# Interface mutations in a minibinder modelled against RlmH

The target was the 23S rRNA (pseudouridine(1915)-N(3))-methyltransferase RlmH from Candidatus Woesearchaeota.

Target sequence: MLLIFLMKINFVVVGKLKQEFVDCVLDYEKRLHKYCNFKIFHIKEKSNLNQEADLIVPKLKGFIVVLAQEGKQFSSASLAELIKGKDEMTFVIGSHLGLSYKIKAKANLLLSFSKMTLPHQIARLVLTEQVYRAFSILNNRKYHK

Starting 76-residue minibinder: GDEGVLDKRVIKAMFSYFVKKKDRRKFVKAVKDLFMELTGREDKEKQKALDRLAEEAEKIPPEELFEKAIKILFSR

In silico complex, binder last:
């Protein structure tokens, strides 16, 4: 009953994880269900990024965050503040080919975890862990009300 | 709050990826950059230690590199 009122978090991810990342990513995705209405949409990688974008666009809901090297860098605390108070957010993670500019143009925020180019597999792992950490931070602060 | 310490499993996944690509220096630099940004900066001692580790990364065995990185990140 109370879970119906949880914030909605959508991940839109392009391509497949390599086996060495699967267990850790799935563990954090499972844990996210404790804090939010979590959904993940797997998009088939396309060599034509505009065709890929046509598959992504229908999944973009609420506040749109696109992972991009040129994006703004956030600390764990700042990411928690970004998530706080929103009804629905969608995080978009491209393949090693990146994302169409069409998708980046639809973002409310471009997000980066590192000035160095991170492989998309690692960026997905980091995003998943950091979103979970953000909810852990926010739950520690429930007492302050 | 949250200290911004990375999960060891994230660091291990990064290690496996960069060691497979035979780029141990890049592993240390990527972990340093990620750690400093996620914590909001300000641990100069860990920053210096990671810089020194990056300089010697190719001179030490991969297992030792991972353990040294973990020791630096999770000290204290």
């Amino acid at each position: 009953m109370l879970l119906i009122f949880l914030m909605k978090i959508n991940f839109v991810v392009v391509g497949k994880l390599k086996q060495e990342f699967v267990d850790c990513v799935l563990d954090y995705e499972k844990r996210l269900h404790k804090y939010c209405n979590f959904k993940i949409f797997h998009i088939k990688e396309k060599s034509n990024l505009n065709q890929e974008a046509d598959l992504i666009v229908p999944k973009l809901k609420g506040f749109i965050v696109v992972l991009a090297q040129e994006g703004k860098q956030f600390s764990s605390a700042s990411l928690a503040e970004l998530i706080k108070g929103k009804d629905e957010m969608t995080f978009v993670i491209g393949s090693h080919l990146g994302l169409s500019y069409k998708i980046k143009a639809k973002a409310n925020l471009l997000l980066s975890f590192s000035k160095m180019t991170l492989p998309h597999q690692i960026a997905r792992l980091v995003l998943t862990e950091q979103v979970y950490r953000a909810f852990s931070i926010l739950n520690n602060r429930k007492y302050h009300k | 709050g949250d200290e911004g310490v990375l999960d060891k499993r994230v660091i291990k996944a990064m290690f496996s990826y960069f060691v497979k690509k035979k780029d141990r220096r890049k592993f240390v630099k990527a972990v340093k950059d990620l750690f400093m940004e996620l914590t909001g900066r300000e641990d100069k001692e860990k920053q210096k230690a990671l810089d020194r580790l990056a300089e010697e990364a190719e001179k030490i065995p991969p297992e030792e590199l991972f353990e040294k990185a973990i020791k630096i990140l999770f000290s204290r």

The site combined a hydrophobic surface, including target Phe21, Phe113, Met116, Pro119, Ile122, Leu125 and Val126, with polar residues such as target Tyr28, Gln73, Glu129, Gln130 and Arg133. The binder engaged it through its N-terminal loop and first two helices. All structures and binding outcomes were computed from interface models, and none was measured.

Each design was made from the running best and compared with it. Below, target residues are labelled as such, and all others belong to the binder.

## 1. Val10Thr

In terms of predicted binding, Val10Thr was a large improvement over the starting design. In helix 1, Val10 had rested against target Leu125 and Glu129. Threonine kept the leucine contact and hydrogen-bonded to the glutamate, while the Asp7 backbone also bonded to that glutamate and Phe18 met target Pro119. Threonine resembles valine in shape but carries a hydroxyl, which probably suited this boundary between nonpolar and charged surface. The mutation was carried forward.

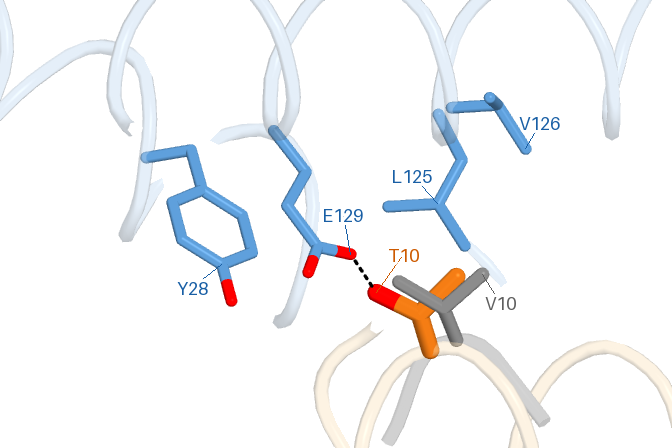
Val10Thr with target Tyr28, Leu125, Val126 and Glu129, showing the old side chain in gray, the new one in orange and target residues in blue. Here and below, any dashes link polar atoms that lie close in one sampled model; the text follows the consensus of the predictions, so the two can differ.

## 2. Ala13Val + Glu37Thr

Checked in silico, Ala13Val + Glu37Thr looked like an upgrade. In helix 1, Ala13 had touched only target Phe21, whereas valine also reached target Cys24 and Leu125. In helix 2, Thr37 kept the glutamate's contact with target Gln73, added a hydrogen bond to it and met target Phe113. Both branched side chains plausibly fitted the surface more closely, although their contributions were not separated. Both were carried forward.

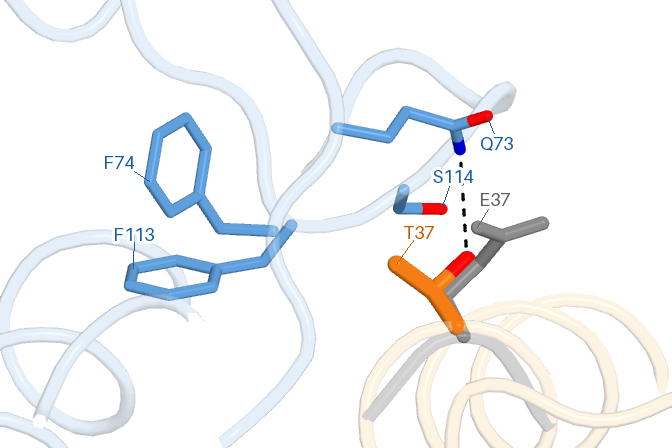
Glu37Thr with target Gln73, Phe74, Phe113 and Ser114.

## 3. Pro62Ala + Glu67Asp

By the model's reckoning, the Pro62Ala + Glu67Asp variant bound about as well as the running best. Both positions lay in helix 4, without stable target contact before or after. Elsewhere, Asp33 lost hydrogen bonds to target Ser114 and Lys115 at no evident cost. Neither mutation was kept.

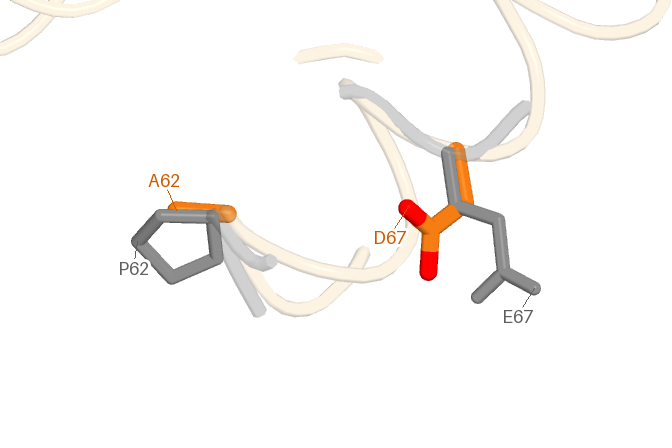
Pro62Ala + Glu67Asp, with no target residue near enough to draw.

## 4. Asp7Gln + Lys21Tyr

Under Asp7Gln + Lys21Tyr, the predicted interface became weaker. Loop residue Asp7 had hydrogen-bonded to target Tyr28 and, through its backbone, to target Glu129. Glutamine lost both bonds and lay against target Tyr143. In helix 1, Tyr21 replaced a like-charge approach to target Lys18 with packing. The lost loop bonds may have outweighed any relief of charge repulsion, but the pair did not isolate the cause and was discarded.

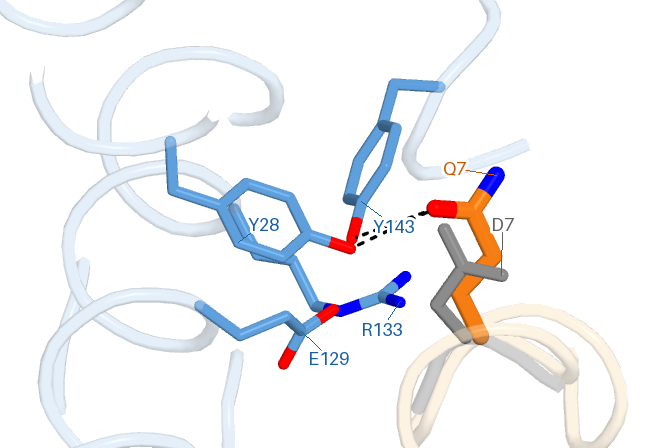
Asp7Gln with target Tyr28, Glu129, Arg133 and Tyr143.

## 5. Val5Ala + Lys29Ile

Taken as a pair, Val5Ala + Lys29Ile appeared neutral for predicted binding. Loop position 5 kept its backbone hydrogen bond to target Arg133 but lost the one to target Gln130. In helix 2, Ile29 leaned on target Met116 as lysine had, suggesting that either hydrocarbon chain could supply this contact. The running best was unchanged.

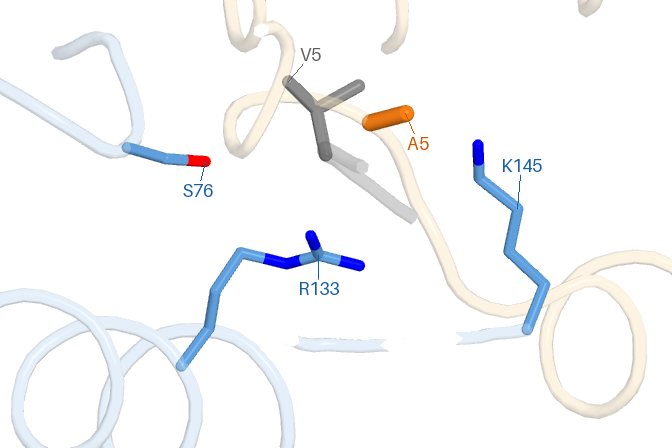
Val5Ala with target Ser76, Arg133 and Lys145.

## 6. Glu3Asp + Asp33Glu

Put simply, Glu3Asp + Asp33Glu was predicted to leave the binder holding about as tightly as before. Loop position 3 had no lasting target contact in either form. In helix 2, Asp33 had hydrogen-bonded to target Ser114 and the backbone of target Lys115 and Met116, while the longer glutamate only rested on that methionine. Leu34 gained contact with target Leu118, possibly compensating. Neither mutation was retained.

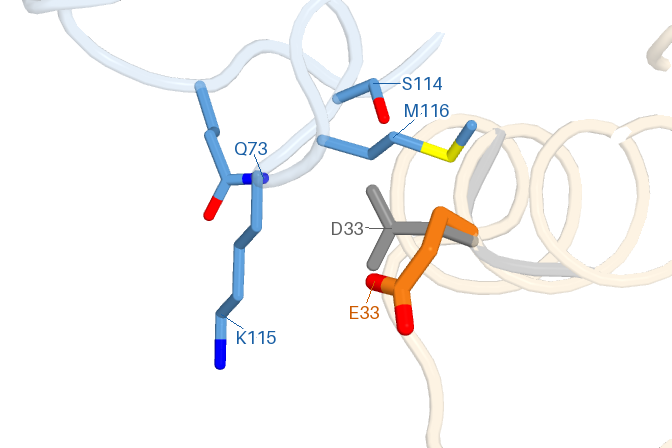
Asp33Glu with target Gln73, Ser114, Lys115 and Met116.

## 7. Asp33Trp + Leu38His

For predicted binding, Asp33Trp + Leu38His was a large step backward. Trp33 lay against target Lys115 and Met116 without the aspartate's hydrogen bonds. Further along helix 2, His38 preserved the leucine's contacts with target Ser76, Phe113 and Gln130 and added a hydrogen bond to the last, while Thr37 lost its bond to target Gln73. Bulk at position 33 or polarity beside target Phe113 could have been responsible. The pair was dropped.

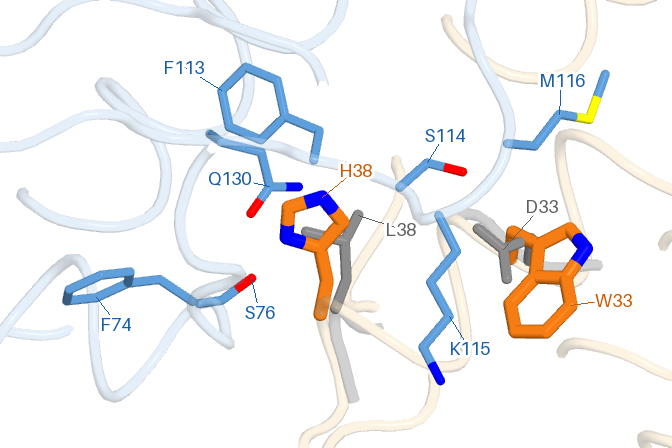
Asp33Trp + Leu38His with target Ser76, Phe113, Ser114, Lys115, Met116 and Gln130.

## 8. Lys68Arg

Examined in silico, Lys68Arg made no appreciable difference to binding. The exchange conserved a positive charge in helix 4, where neither side chain engaged the target consistently. It was not carried forward.

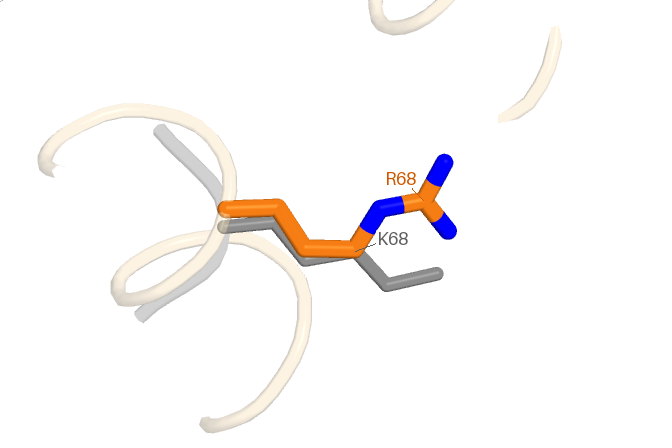
Lys68Arg, with no target residue near enough to draw.

## 9. Asp33Glu

The model rated the Asp33Glu variant about as good a binder as the running best. As in design 6, glutamate gave up the hydrogen bonds to target Ser114, Lys115 and Met116 but still touched the methionine, and Leu34 reached target Leu118. With this mutation isolated, the aspartate's bonding network appeared dispensable despite its prominence in the structure. Asp33 stayed in place.

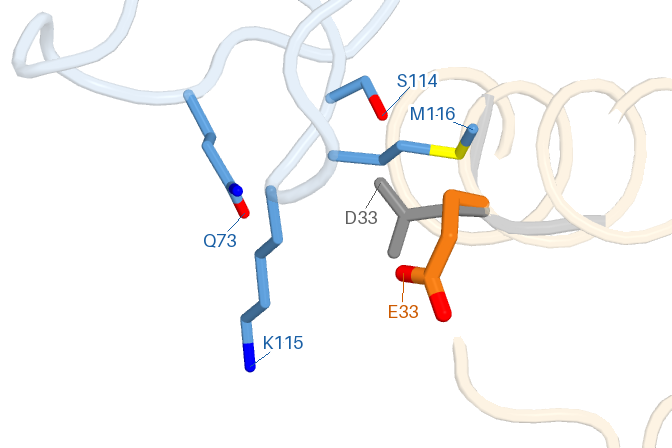
Asp33Glu beside target Gln73, Ser114, Lys115 and Met116.

## 10. Leu6Met + Leu34Lys

Under Leu6Met + Leu34Lys, the modelled interface became far weaker. Loop residue Leu6 had only grazed the target, whereas Leu34 in helix 2 had sat against target Phe113 and Val126. The variant could not be placed reliably, so its contacts were unknown. Forcing a charged lysine onto hydrophobic surface was a plausible cause, though a contribution from Met6 was not excluded. Both were discarded.

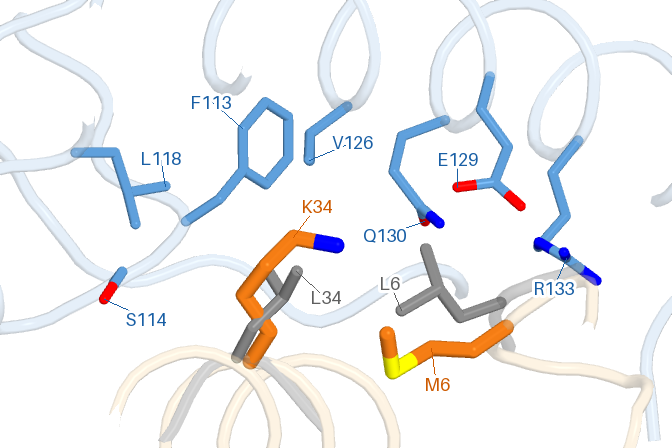
Leu6Met + Leu34Lys with target Phe113, Leu118, Val126, Glu129, Gln130 and Arg133.

## 11. Phe18Val + Thr39Trp

Taken together, Phe18Val + Thr39Trp appeared to disfavor binding strongly in the model. In helix 1, Phe18 had covered target Pro119 and Ile122, and the shorter valine held contact with neither. Position 39 in helix 2 merely brushed target Ser75 before and after. Lost aromatic packing was the likelier explanation, although neither mutation was tested alone. The pair was not kept.

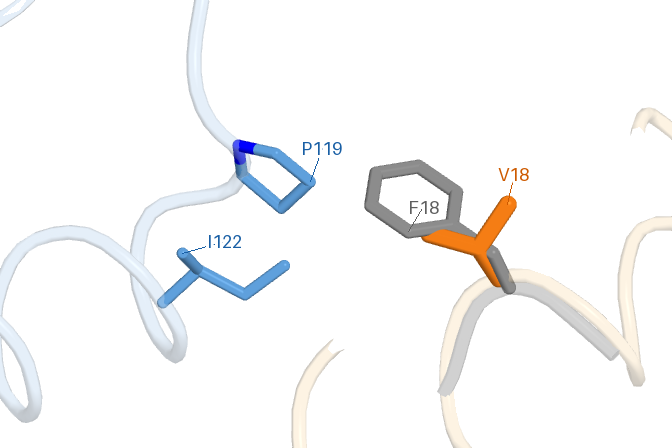
Phe18Val with target Pro119 and Ile122.

## 12. Asp7Ile

In short, Asp7Ile was predicted to make the binder hold far less tightly. Like glutamine in design 4, isoleucine lost the hydrogen bonds to target Tyr28 and Glu129 and met target Tyr143 instead. The backbone bonds from Gly4 and Val5 to target Arg133, and from Val5 to target Gln130, also disappeared. The short, polar aspartate thus seemed to position the whole loop, despite lying near the like charge of target Glu129. Asp7 was retained.

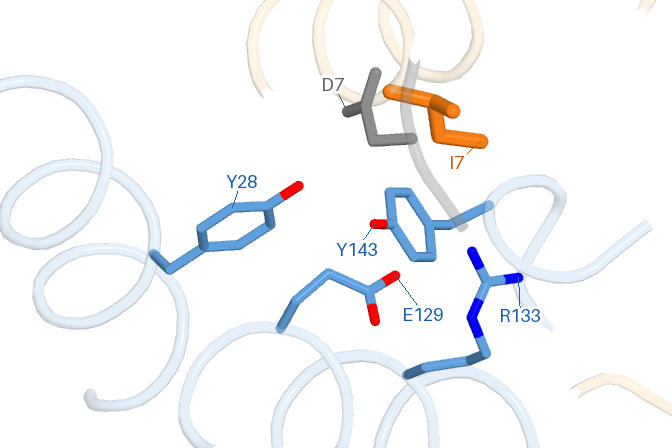
Asp7Ile with target Tyr28, Glu129, Arg133 and Tyr143.

## 13. Leu6Asp

In terms of computed binding, Leu6Asp was a major setback. Leucine had only skimmed target Glu129, Gln130 and Arg133, whereas aspartate formed a salt bridge with target Arg31 and touched target Tyr143. However, Val5 and Asp7 lost their backbone hydrogen bonds to the target. The new charge apparently drew the loop into another arrangement, costing more than the salt bridge returned. The mutation was discarded.

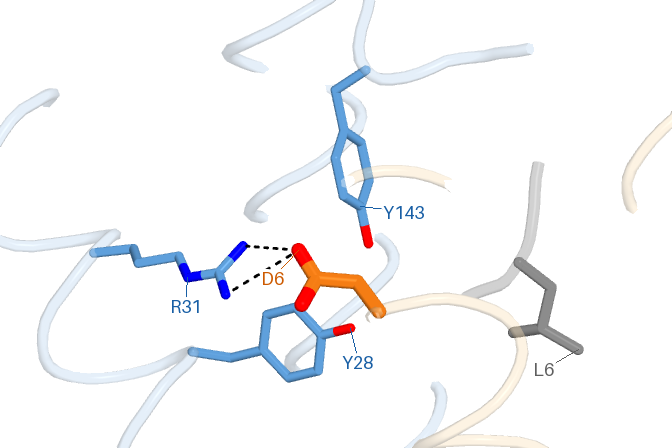
Leu6Asp with target Tyr28, Arg31 and Tyr143, the old binder superposed on the new pose.

## 14. Glu3Asn + Tyr17Trp

Checked in silico, Glu3Asn + Tyr17Trp looked like an even trade. Position 3 still lacked a stable partner, although neighboring Asp2 gained a salt bridge to target Arg133. In helix 1, Trp17 covered target Phe21, Pro119 and Ile122 just as tyrosine had, suggesting room for a larger ring but little benefit from it. The running best stood.

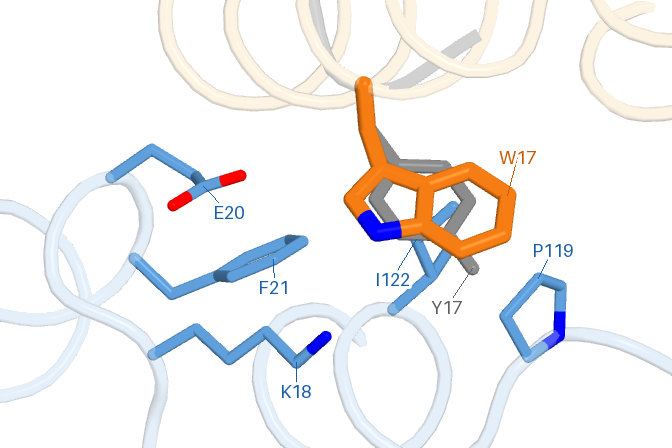
Tyr17Trp with target Lys18, Glu20, Phe21, Pro119 and Ile122.

## 15. Val5Ala + Tyr17Phe

By the model's reckoning, the Val5Ala + Tyr17Phe variant was a weaker binder than the running best. Ala5 kept the backbone bonds to target Gln130 and Arg133, and Phe17 kept the tyrosine's packing partners, so the direct contacts did not explain the decline. Elsewhere, Thr37 lost its bond to target Gln73, and Arg41 approached the like-charged target Lys115. The tolerance of Val5Ala in design 5 pointed tentatively to the missing tyrosine hydroxyl. Neither mutation was kept.

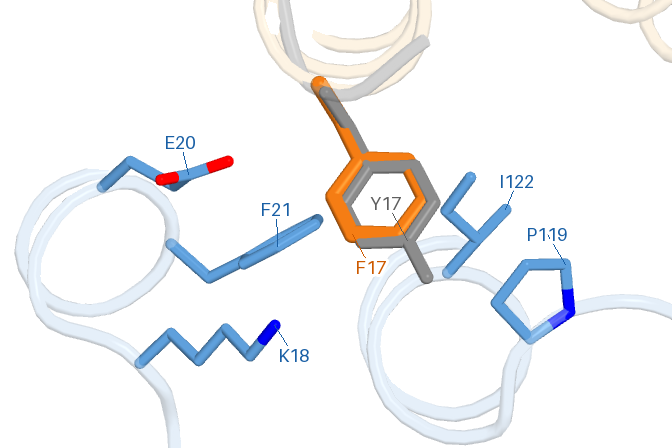
Tyr17Phe with target Lys18, Glu20, Phe21, Pro119 and Ile122.

## 16. Asp33Glu + Ala69Val

Under Asp33Glu + Ala69Val, the predicted interface became neither clearly stronger nor weaker. Glu33 again lost the aspartate's hydrogen bonds and touched only target Met116, while Leu34 reached target Leu118 and Thr10 bonded to target Tyr28. Position 69 in helix 4 remained outside the interface. The result matched the earlier tolerance of glutamate, and the pair was not adopted.

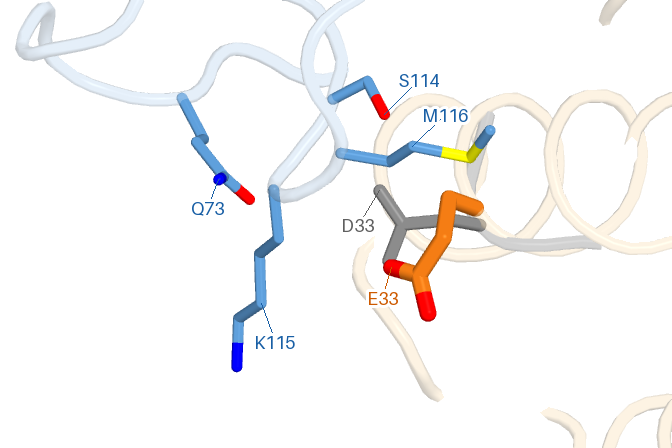
Asp33Glu near target Gln73, Ser114, Lys115 and Met116.

## 17. Glu3Phe

Taken on its own, Glu3Phe appeared binding-neutral in the model. Neither the acid nor the aromatic ring found a lasting target contact, consistent with a loop position indifferent to side-chain chemistry. Asp33 again lost its bonds to target Ser114 and Lys115 without apparent penalty. The mutation was not kept.

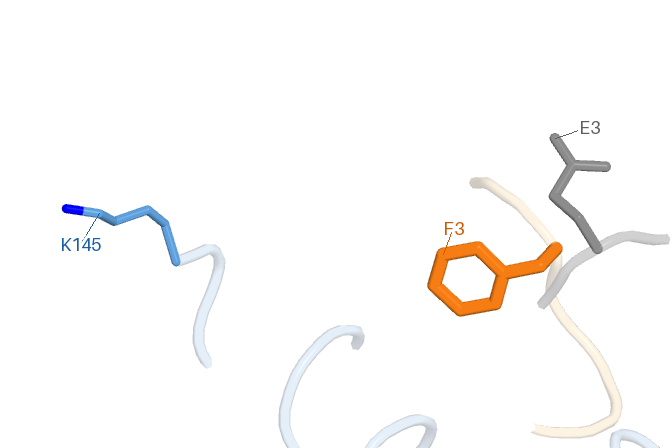
Glu3Phe with target Lys145.

## 18. Glu3Asp + Leu6Tyr

Put simply, Glu3Asp + Leu6Tyr was predicted to loosen the binder's hold. Position 3 stayed unengaged, and Tyr6, like leucine, only grazed target Glu129, Gln130 and Arg133, so the contacts offered no explanation. Because Glu3Asp had been tolerated in design 6, the bulkier residue at position 6 was the more probable cause. Both were dropped.

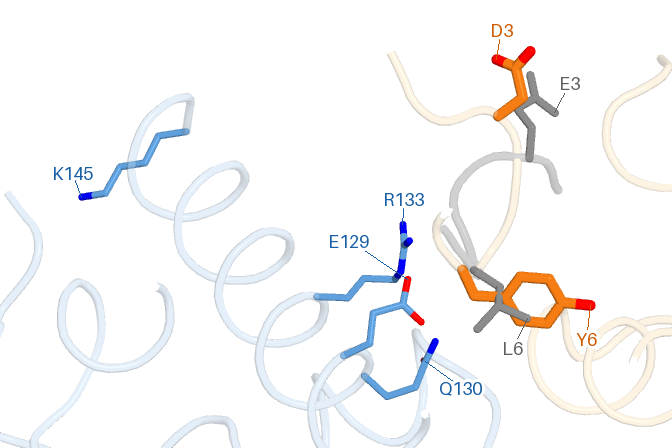
Glu3Asp + Leu6Tyr with target Glu129, Gln130, Arg133 and Lys145.

## 19. Gly4Met + Lys29Glu

For predicted binding, Gly4Met + Lys29Glu was neither a gain nor a loss. Loop position 4 kept its hydrogen bond to target Arg133, made through the backbone and so available to either residue. Glu29 still rested on target Met116 despite the charge reversal, suggesting, with the earlier isoleucine, that charge mattered little there. Neither was carried forward.

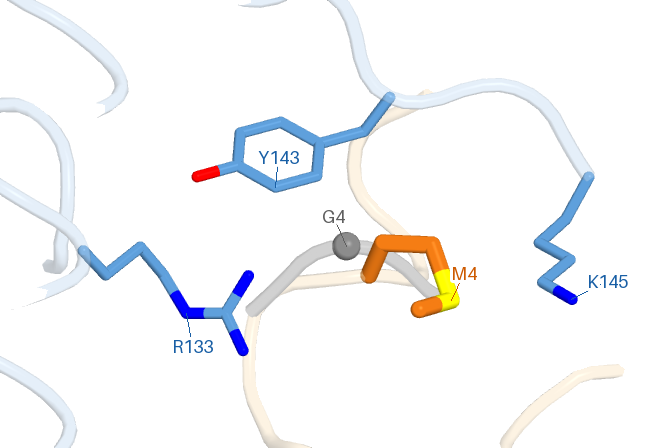
Gly4Met with target Arg133, Tyr143 and Lys145.

## Final design and target preferences

The overall best was design 2, carrying Val10Thr + Ala13Val + Glu37Thr. It was predicted to bind far better than the starting design, and its interface was modelled with confidence.

Final sequence: GDEGVLDKRTIKVMFSYFVKKKDRRKFVKAVKDLFMTLTGREDKEKQKALDRLAEEAEKIPPEELFEKAIKILFSR

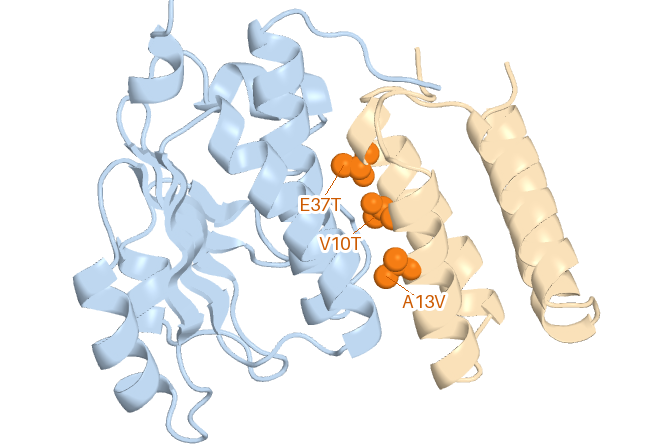
The final complex, with the target pale blue, the binder pale orange and side chains that differ from the start as orange spheres.

The predictions favored a binder that covered the target's hydrophobic surface and met adjoining polar groups with compact hydrogen-bonding side chains. The clearest case was threonine at position 10, between target Leu125 and Glu129. Valine at 13, against target Phe21, Cys24 and Leu125, and threonine at 37, beside target Gln73 and Phe113, were favored as a pair.

The preferred interface also placed aromatic rings at 17 and 18 over target Pro119 and Ile122, with tyrosine or tryptophan acceptable at 17, and leucines at 34 and 38 against target Phe113. Designs that shortened 18, charged 34 or made 38 polar fared far worse, and one with phenylalanine at 17 fared worse, though each carried a second mutation.

In the loop, the predictions favored aspartate at 7 for its bond to target Tyr28, leucine at 6, and intact backbone bonds to target Glu129, Gln130 and Arg133. They argued against trading those bonds for a new salt bridge or hydrophobic contact. The substitutions tried at 3, 4 and 29 and in helix 4, like glutamate at 33, were tolerated but offered no predicted gain.